The target is a NusG-like N-terminal domain-containing protein from Prevotellaceae.

Target sequence: MMILKIDPNEVRWFAMSSPYCREMKAKELLDSHGIKNFIPMVRKQVVVDDELETKETPAIHNFIFVHDSYNGIMAVKKGLAYLQFILAPNSPLIVPDRQMEDFIRFYESGAYQEPEFLDARQMSELRPNAKVVIGDGPFEGLEGYFQRVTGAKNKRFVISLDGVMALACKVECKFVKRK

Starting minibinder sequence: MLSLEELYEIFKKEYGELAKFYLQRYVIKEKFEGGDDDIDEDDVSEDELEEIIEIQEEVNSLED

The predicted pose of the binder on its target:
Amino acid sequence: MMILKIDPNEVRWFAMSSPYCREMKAKELLDSHGIKNFIPMVRKQVVVDDELETKETPAIHNFIFVHDSYNGIMAVKKGLAYLQFILAPNSPLIVPDRQMEDFIRFYESGAYQEPEFLDARQMSELRPNAKVVIGDGPFEGLEGYFQRVTGAKNKRFVISLDGVMALACKVECKFVKRK
Amino acid sequence: MLSLEELYEIFKKEYGELAKFYLQRYVIKEKFEGGDDDIDEDDVSEDELEEIIEIQEEVNSLED
């Protein structure tokens, strides 16, 4: 049993793991209990019965973000082996509510082009001096980076969940530098 | 070849605070040969799931 350094009854966004690619099954369980959750998805081309199909798959397998209290999640996962807290490195990984909600709102809007998800290893590319804020439109005030990322000719807007993952994309808006 | 502790040091440099998560994925992939990102329909036996949980617990117990 880990030692909690947070209020176990306060609702937070936890990063969680479902081993052996069972995050979609974990989502089914959470949905059945009315527990808010998020799995970022990408579209991939796959072969099914010798035919090419487009299929949505998790951007990072084994990840699911869950919005509930520690105790609320423990009550649902009690005795279930396929849903676990991700430790970073010795306590549950928490994404601040504002950061996660901004990420979800932007992600779900689809108001961007050429999306590319970056995993934790690629997050080292993000430079503090490239921090920006969106200066107009429906996402005015949204924080991110405006920089080149691996393989891109042009700068991309990057919205991140610090230390976890990011979405790099093209978006038409004004950017204001952060100090 | 490398010990779990040696792998953890490498993964900390690459993945930072998510090192334990990615190390677990790596060890599971190496042990079960089916750890690619193509697993929508994976039939995992209860014995395999127990082994996966044991791996996760072992990795989570690693000390910084």
């Amino acid at each position: 049993m880990m030692i909690l350094k947070i209020d176990p009854n306060e609702v937070r966004w936890f990063a969680m793991s479902s081993p052996y690619c069972r995050e979609m099954k974990a989502k089914e369980l959470l949905d059945s209990h009315g527990i808010k959750n998020f799995i970022p998805m990408v579209r991939k081309q796959v072969v099914v019965d010798d035919e090419l199909e487009t299929k949505e798959t998790p951007a990072i397998h084994n990840f699911i973000f869950v919005h509930d209290s520690y105790n609320g999640i423990m009550a649902v996962k009690k005795g279930l082996a396929y849903l676990q807290f991700i430790l970073a490195p010795n306590s549950p990984l928490i994404v601040p509510d504002r950061q996660m909600e901004d990420f979800i709102r932007f992600y779900e809007s689809g108001a961007y082009q050429e999306p590319e998800f970056l995993d934790a290893r690629q997050m080292s590319e993000l430079r503090p001096n490239a921090k920006v804020v969106i200066g107009d439109g429906p996402f005015e005030g949204l924080e991110g980076y405006f920089q080149r990322v691996t393989g891109a000719k042009n700068k991309r807007f990057v919205i991140s969940l610090d230390g976890v993952m990011a979405l790099a994309c093209k978006v038409e808006c004004k950017f204001v530098k952060r100090k | 070849m490398l010990s779990l502790e040696e792998l953890y040091e490498i993964f900390k440099k690459e993945y930072g605070e998510l090192a334990k998560f990615y190390l677990q994925r790596y060890v599971i992939k190496e042990k079960f040969e089916g750890g690619d990102d193509d697993i929508d329909e994976d039939d995992v036996s209860e014995d395999e799931l127990e082994e996966i949980i044991e791996i996760q617990e072992e990795v989570n117990s690693l000390e910084d």

Every structure here, and every gain, loss or lack of effect, is a computational estimate rather than a measurement.

## Step 1: K20R

We begin with K20R in the binder's second helix, which is computed to be unfavorable against the starting design, our first reference. Lysine hydrogen-bonds to the target's N90 and to the backbone of its P89. Arginine keeps only the backbone bond, and binder N60 loses contact with target L87. The broader guanidinium group may fit this site less neatly.

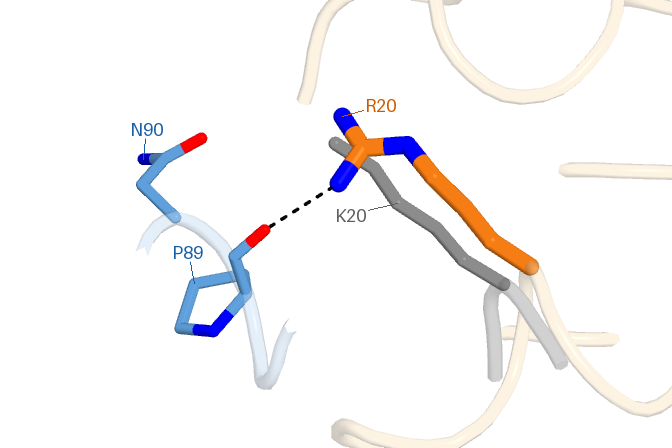
K20R beside target P89 and N90, with the old side chain in gray, the new one in orange and target residues in blue. Here and below, any dashes link polar atoms that lie close in one sampled model; a bond that most other predictions lack is treated as absent in the text.

## Step 2: R25K

With R25K, also in helix 2, predicted binding is essentially unchanged. Like arginine, lysine lies against target N62 and hydrogen-bonds to it. It adds a bond to the backbone of target H61, but to no evident advantage, so the reference stands.

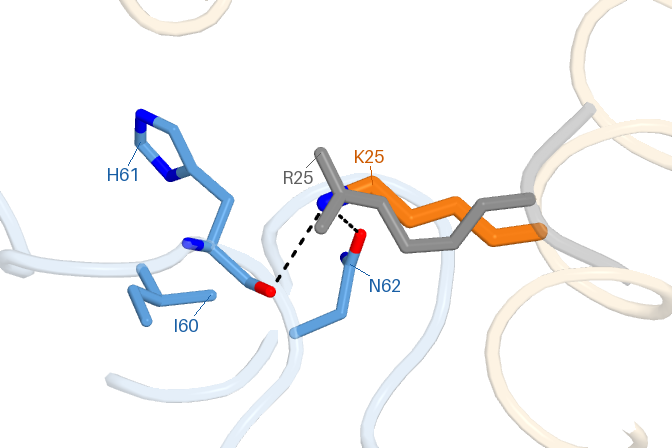
R25K next to target I60, H61 and N62.

## Step 3: F21M, D36F and Q56R

Together, F21M, D36F and Q56R come out far behind in the prediction. In the reference, binder F21 nestles among target S17, N62, F63 and I86, binder Q56 meets target Q84, and binder D36 grazes target C21. The variant cannot be placed reliably on the target. Losing a well-seated aromatic ring is a plausible cause, though any of the three could be responsible.

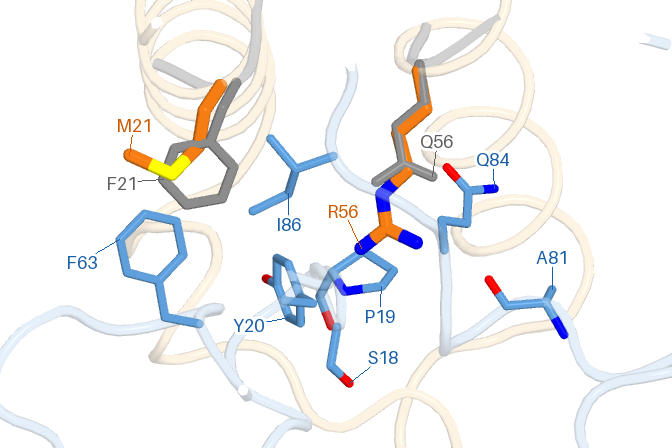
F21M and Q56R laid onto the reference pose, near target P19, Y20, F63, Q84 and I86.

## Step 4: R25L

R25L is predicted to be neutral and is not kept. Leucine still touches target N62 but cannot make arginine's hydrogen bond, which suggests that this bond contributes little.

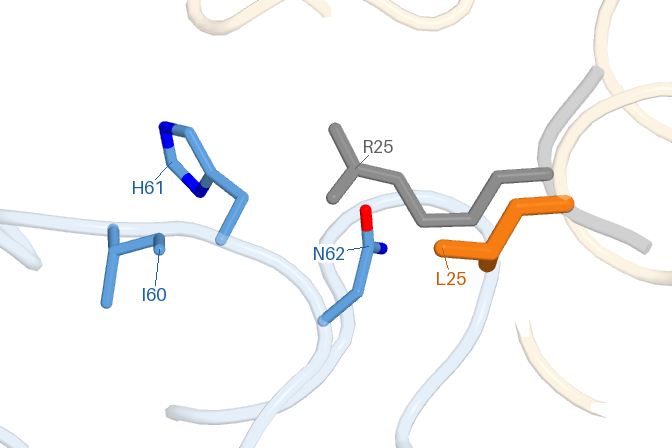
R25L alongside target I60, H61 and N62.

## Step 5: Q56M

In helix 3, Q56M is expected to help. Glutamine rests against target Q84, while methionine keeps that contact and also reaches target P19. Elsewhere, binder L18 gains contact with target F63, and binder K20 with target P89. A flexible, nonpolar side chain probably suits the proline ring better than an amide does. This design becomes the reference.

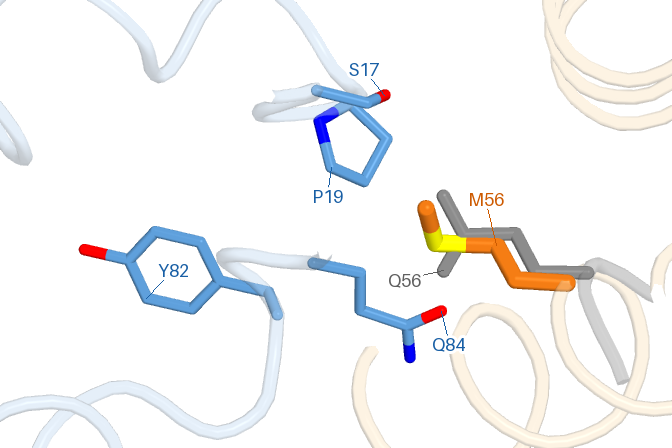
Q56M among target S17, P19, Y82 and Q84.

## Step 6: Y8H and E41W

Pairing Y8H in helix 1 with E41W in the long loop is predicted to be strongly deleterious. Both original residues are peripheral: binder Y8 brushes target P89, and binder E41 skims target C21, R22, M24 and K25. No dependable model of the complex emerges, and such light contacts don't explain so large a loss.

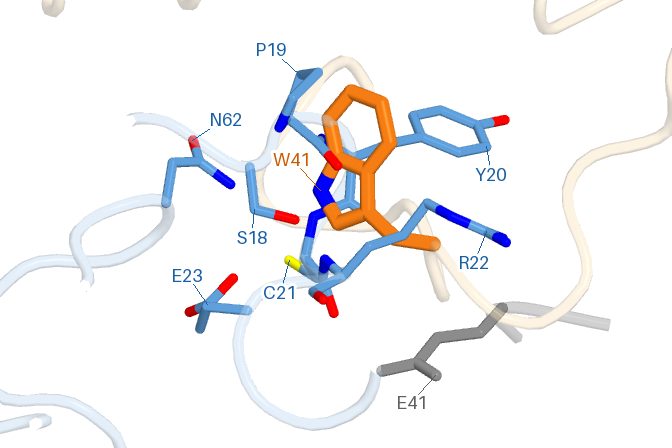
E41W superimposed on the reference pose, near target Y20, C21, R22 and E23.

## Step 7: L18Y, L49N and M56L

When L18Y, L49N and M56L are combined, predicted binding is sharply reduced. In the reference, binder loop residue L18 sits against target F63, L93 and V164. From helix 3, L49 meets target Y82, and M56 meets target P19 and Q84. The variant's binding position is uncertain. Crowding at 18, polarity at 49 or branching at 56 could each disturb a nonpolar contact.

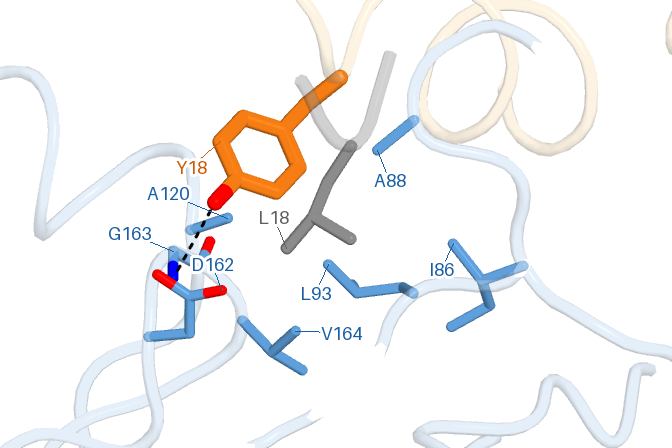
L18Y with surrounding target residues, including I86, L93, A120 and V164.

## Step 8: K20V

On its own, K20V is expected to hurt a great deal. Lysine lies along target P89 and hydrogen-bonds to its backbone and to target N90. With valine, the binder finds no convincing placement. Valine is short, has no side-chain donor and is less at home in a helix, all of which may contribute.

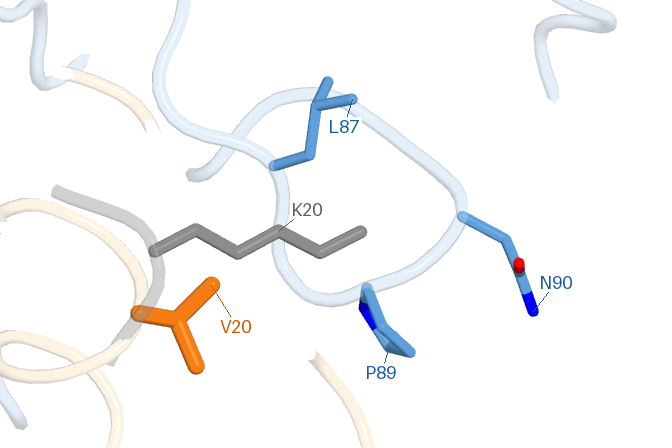
K20V near target L87, P89 and N90.

## Step 9: L18S, E41K and D64S

The substitutions L18S, E41K and D64S are computed to be highly unfavorable. Serine at 18 trades leucine's contacts with target F63, L93 and V164 for a hydrogen bond to the backbone of target G163. Binder K41 now touches target Y20, and binder S64 stays on target P89 while adding a bond to N90. The new contacts seem not to repay the loss of the hydrophobic patch, though L18S is not tested alone.

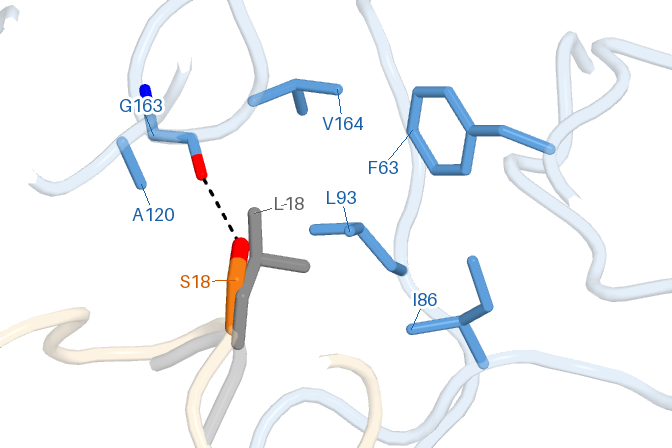
L18S amid target F63, L93, G163 and V164.

## Step 10: L18M, R25K and I39V

Predicted binding is improved by L18M, R25K and I39V together. Methionine keeps leucine's partners and extends to target I86 and A120. Binder K25 retains a bond to the target's H61 backbone and swaps packing against N62 for a hydrogen bond, while V39 touches target Y20 as isoleucine does. Binder E17, F21 and I28 also pick up target L93, I60 and Y20, respectively.

Fuller coverage of the hydrophobic patch is an attractive explanation, since R25K alone was neutral earlier, but M18 is not isolated. All three substitutions enter the reference.

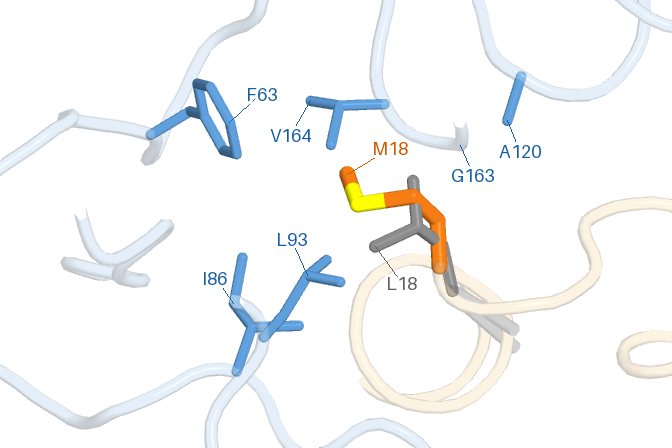
L18M among target F63, I86, L93, A120 and V164.

## Step 11: I53V

Trimming a helix 3 side chain with I53V comes out level in the prediction. Valine keeps target A81 but gives up target Y82, a contact that appears dispensable. The reference retains isoleucine.

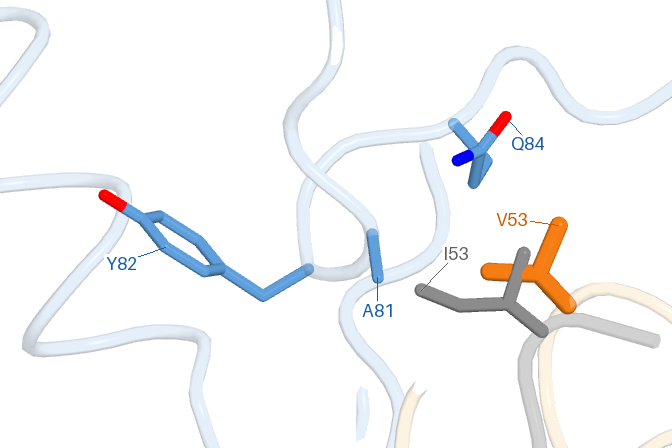
I53V beside target A81, Y82 and Q84.

## Step 12: K20R and D37Y

K20R with D37Y is predicted to be deleterious. Arginine again keeps the bond to the target's P89 backbone and loses N90, now leaning on target L87. In the long loop, tyrosine abandons aspartate's contacts with target H61 for target P19 and N62. Binder D38 takes up H61, and binder I28 leaves target Y20. The echo of step 1 points to arginine, although tyrosine may share the blame.

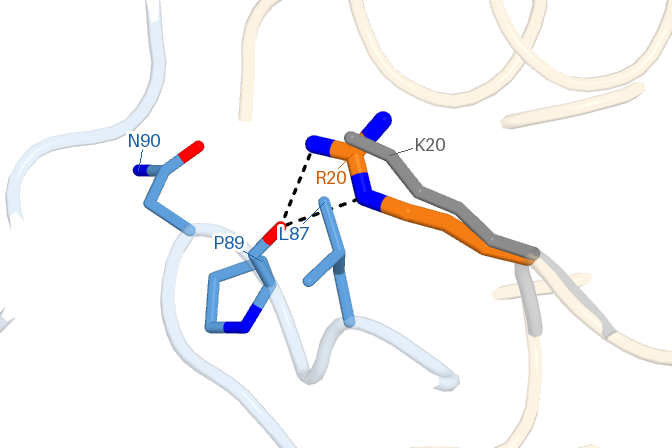
K20R with target L87, P89 and N90.

## Step 13: Y22Q and E41Q

Y22Q and E41Q leave predicted binding about the same. Position 22 in helix 2 loses only glancing contacts with target I60 and D119. Glutamine at 41 forfeits a salt bridge to target K25 but adds contacts with target Y20 and C21 and a backbone hydrogen bond to target R22. The binder's own K25 loses its bond to target N62. Gains and losses may cancel, and neither substitution is kept.

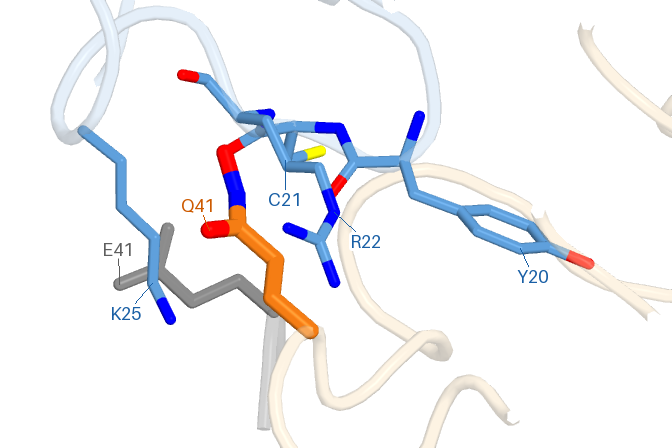
E41Q near target Y20, C21, R22 and K25.

## Step 14: E14Q, G35V and E41P

The combination of E14Q, G35V and E41P is computed to be neutral. In helix 1, glutamine gives up the salt bridge to target R121. Binder V35 settles against target Y20 as binder I28 leaves it. Proline makes a backbone hydrogen bond to target R22, and the salt bridge with target K25 passes from binder E41 to D42. A loss in helix 1 might mask a gain in the loop. The reference holds.

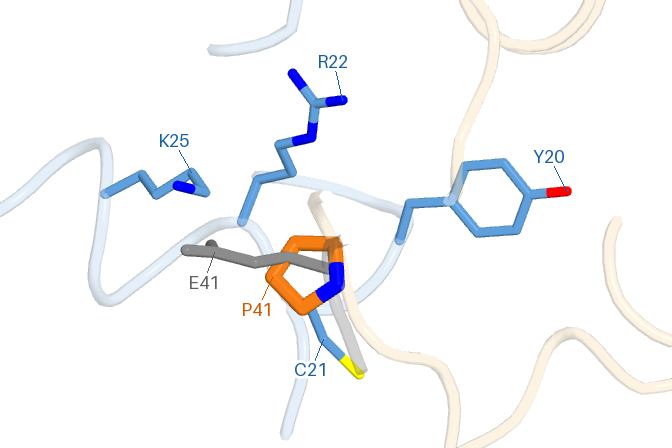
E41P beside target Y20, C21, R22 and K25.

## Step 15: G34V and E41P

G34V with E41P comes out ahead in the prediction and becomes the reference. Binder P41 again accepts a backbone hydrogen bond from target R22, and binder D42 again pairs with target K25. Binder D36 replaces D37 against target H61, binder V39 gains target C21, and binder I28 loses target Y20.

Position 34 has no lasting target contact before or after. Replacing glycine and introducing proline both restrict a backbone, so the pair may steady the loop, but we cannot apportion the credit.

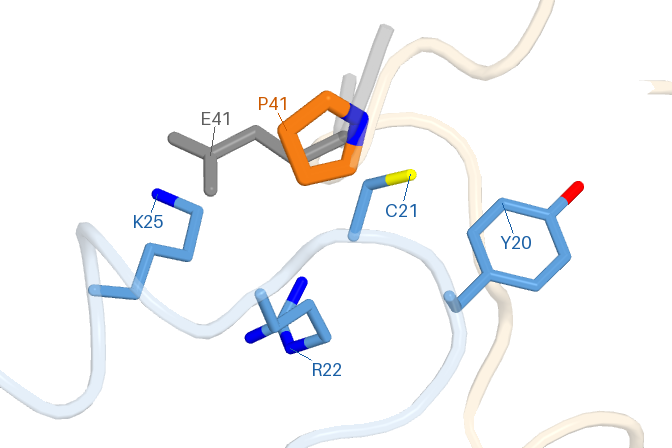
E41P with target Y20, C21, R22 and K25.

## What the predictions favor

The best design carries L18M, R25K, G34V, I39V, E41P and Q56M. Its predicted binding is greatly improved over the start, and its interface is modelled with confidence.

Final sequence: MLSLEELYEIFKKEYGEMAKFYLQKYVIKEKFEVGDDDVDPDDVSEDELEEIIEIMEEVNSLED

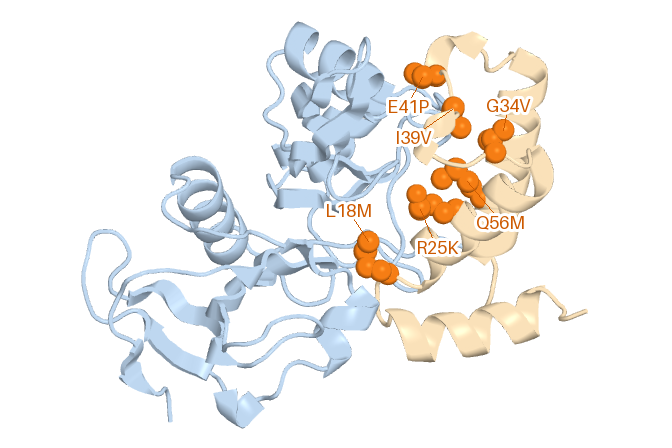
The whole final complex, with the target in pale blue, the binder in pale orange and side chains that differ from the start as orange spheres.

The predictions favor a binder anchored by nonpolar side chains: methionine at 18 against target F63, A120 and V164, phenylalanine at 21 against target F63 and I86, and methionine at 56 across target P19 and Q84. Only M56 has the support of a single substitution. At binder position 20 they prefer lysine, which bonds to both target P89 and N90, over arginine and especially valine.

In the long loop, they favor V34 with P41, and an acidic residue within reach of target K25. Other binder positions look forgiving: 25 accepts arginine, lysine or leucine, and 53 accepts isoleucine or valine. The predictions argue against serine or tyrosine at 18, removing the ring at 21 and tryptophan at 41, although each of those warnings rests on substitutions made alongside others.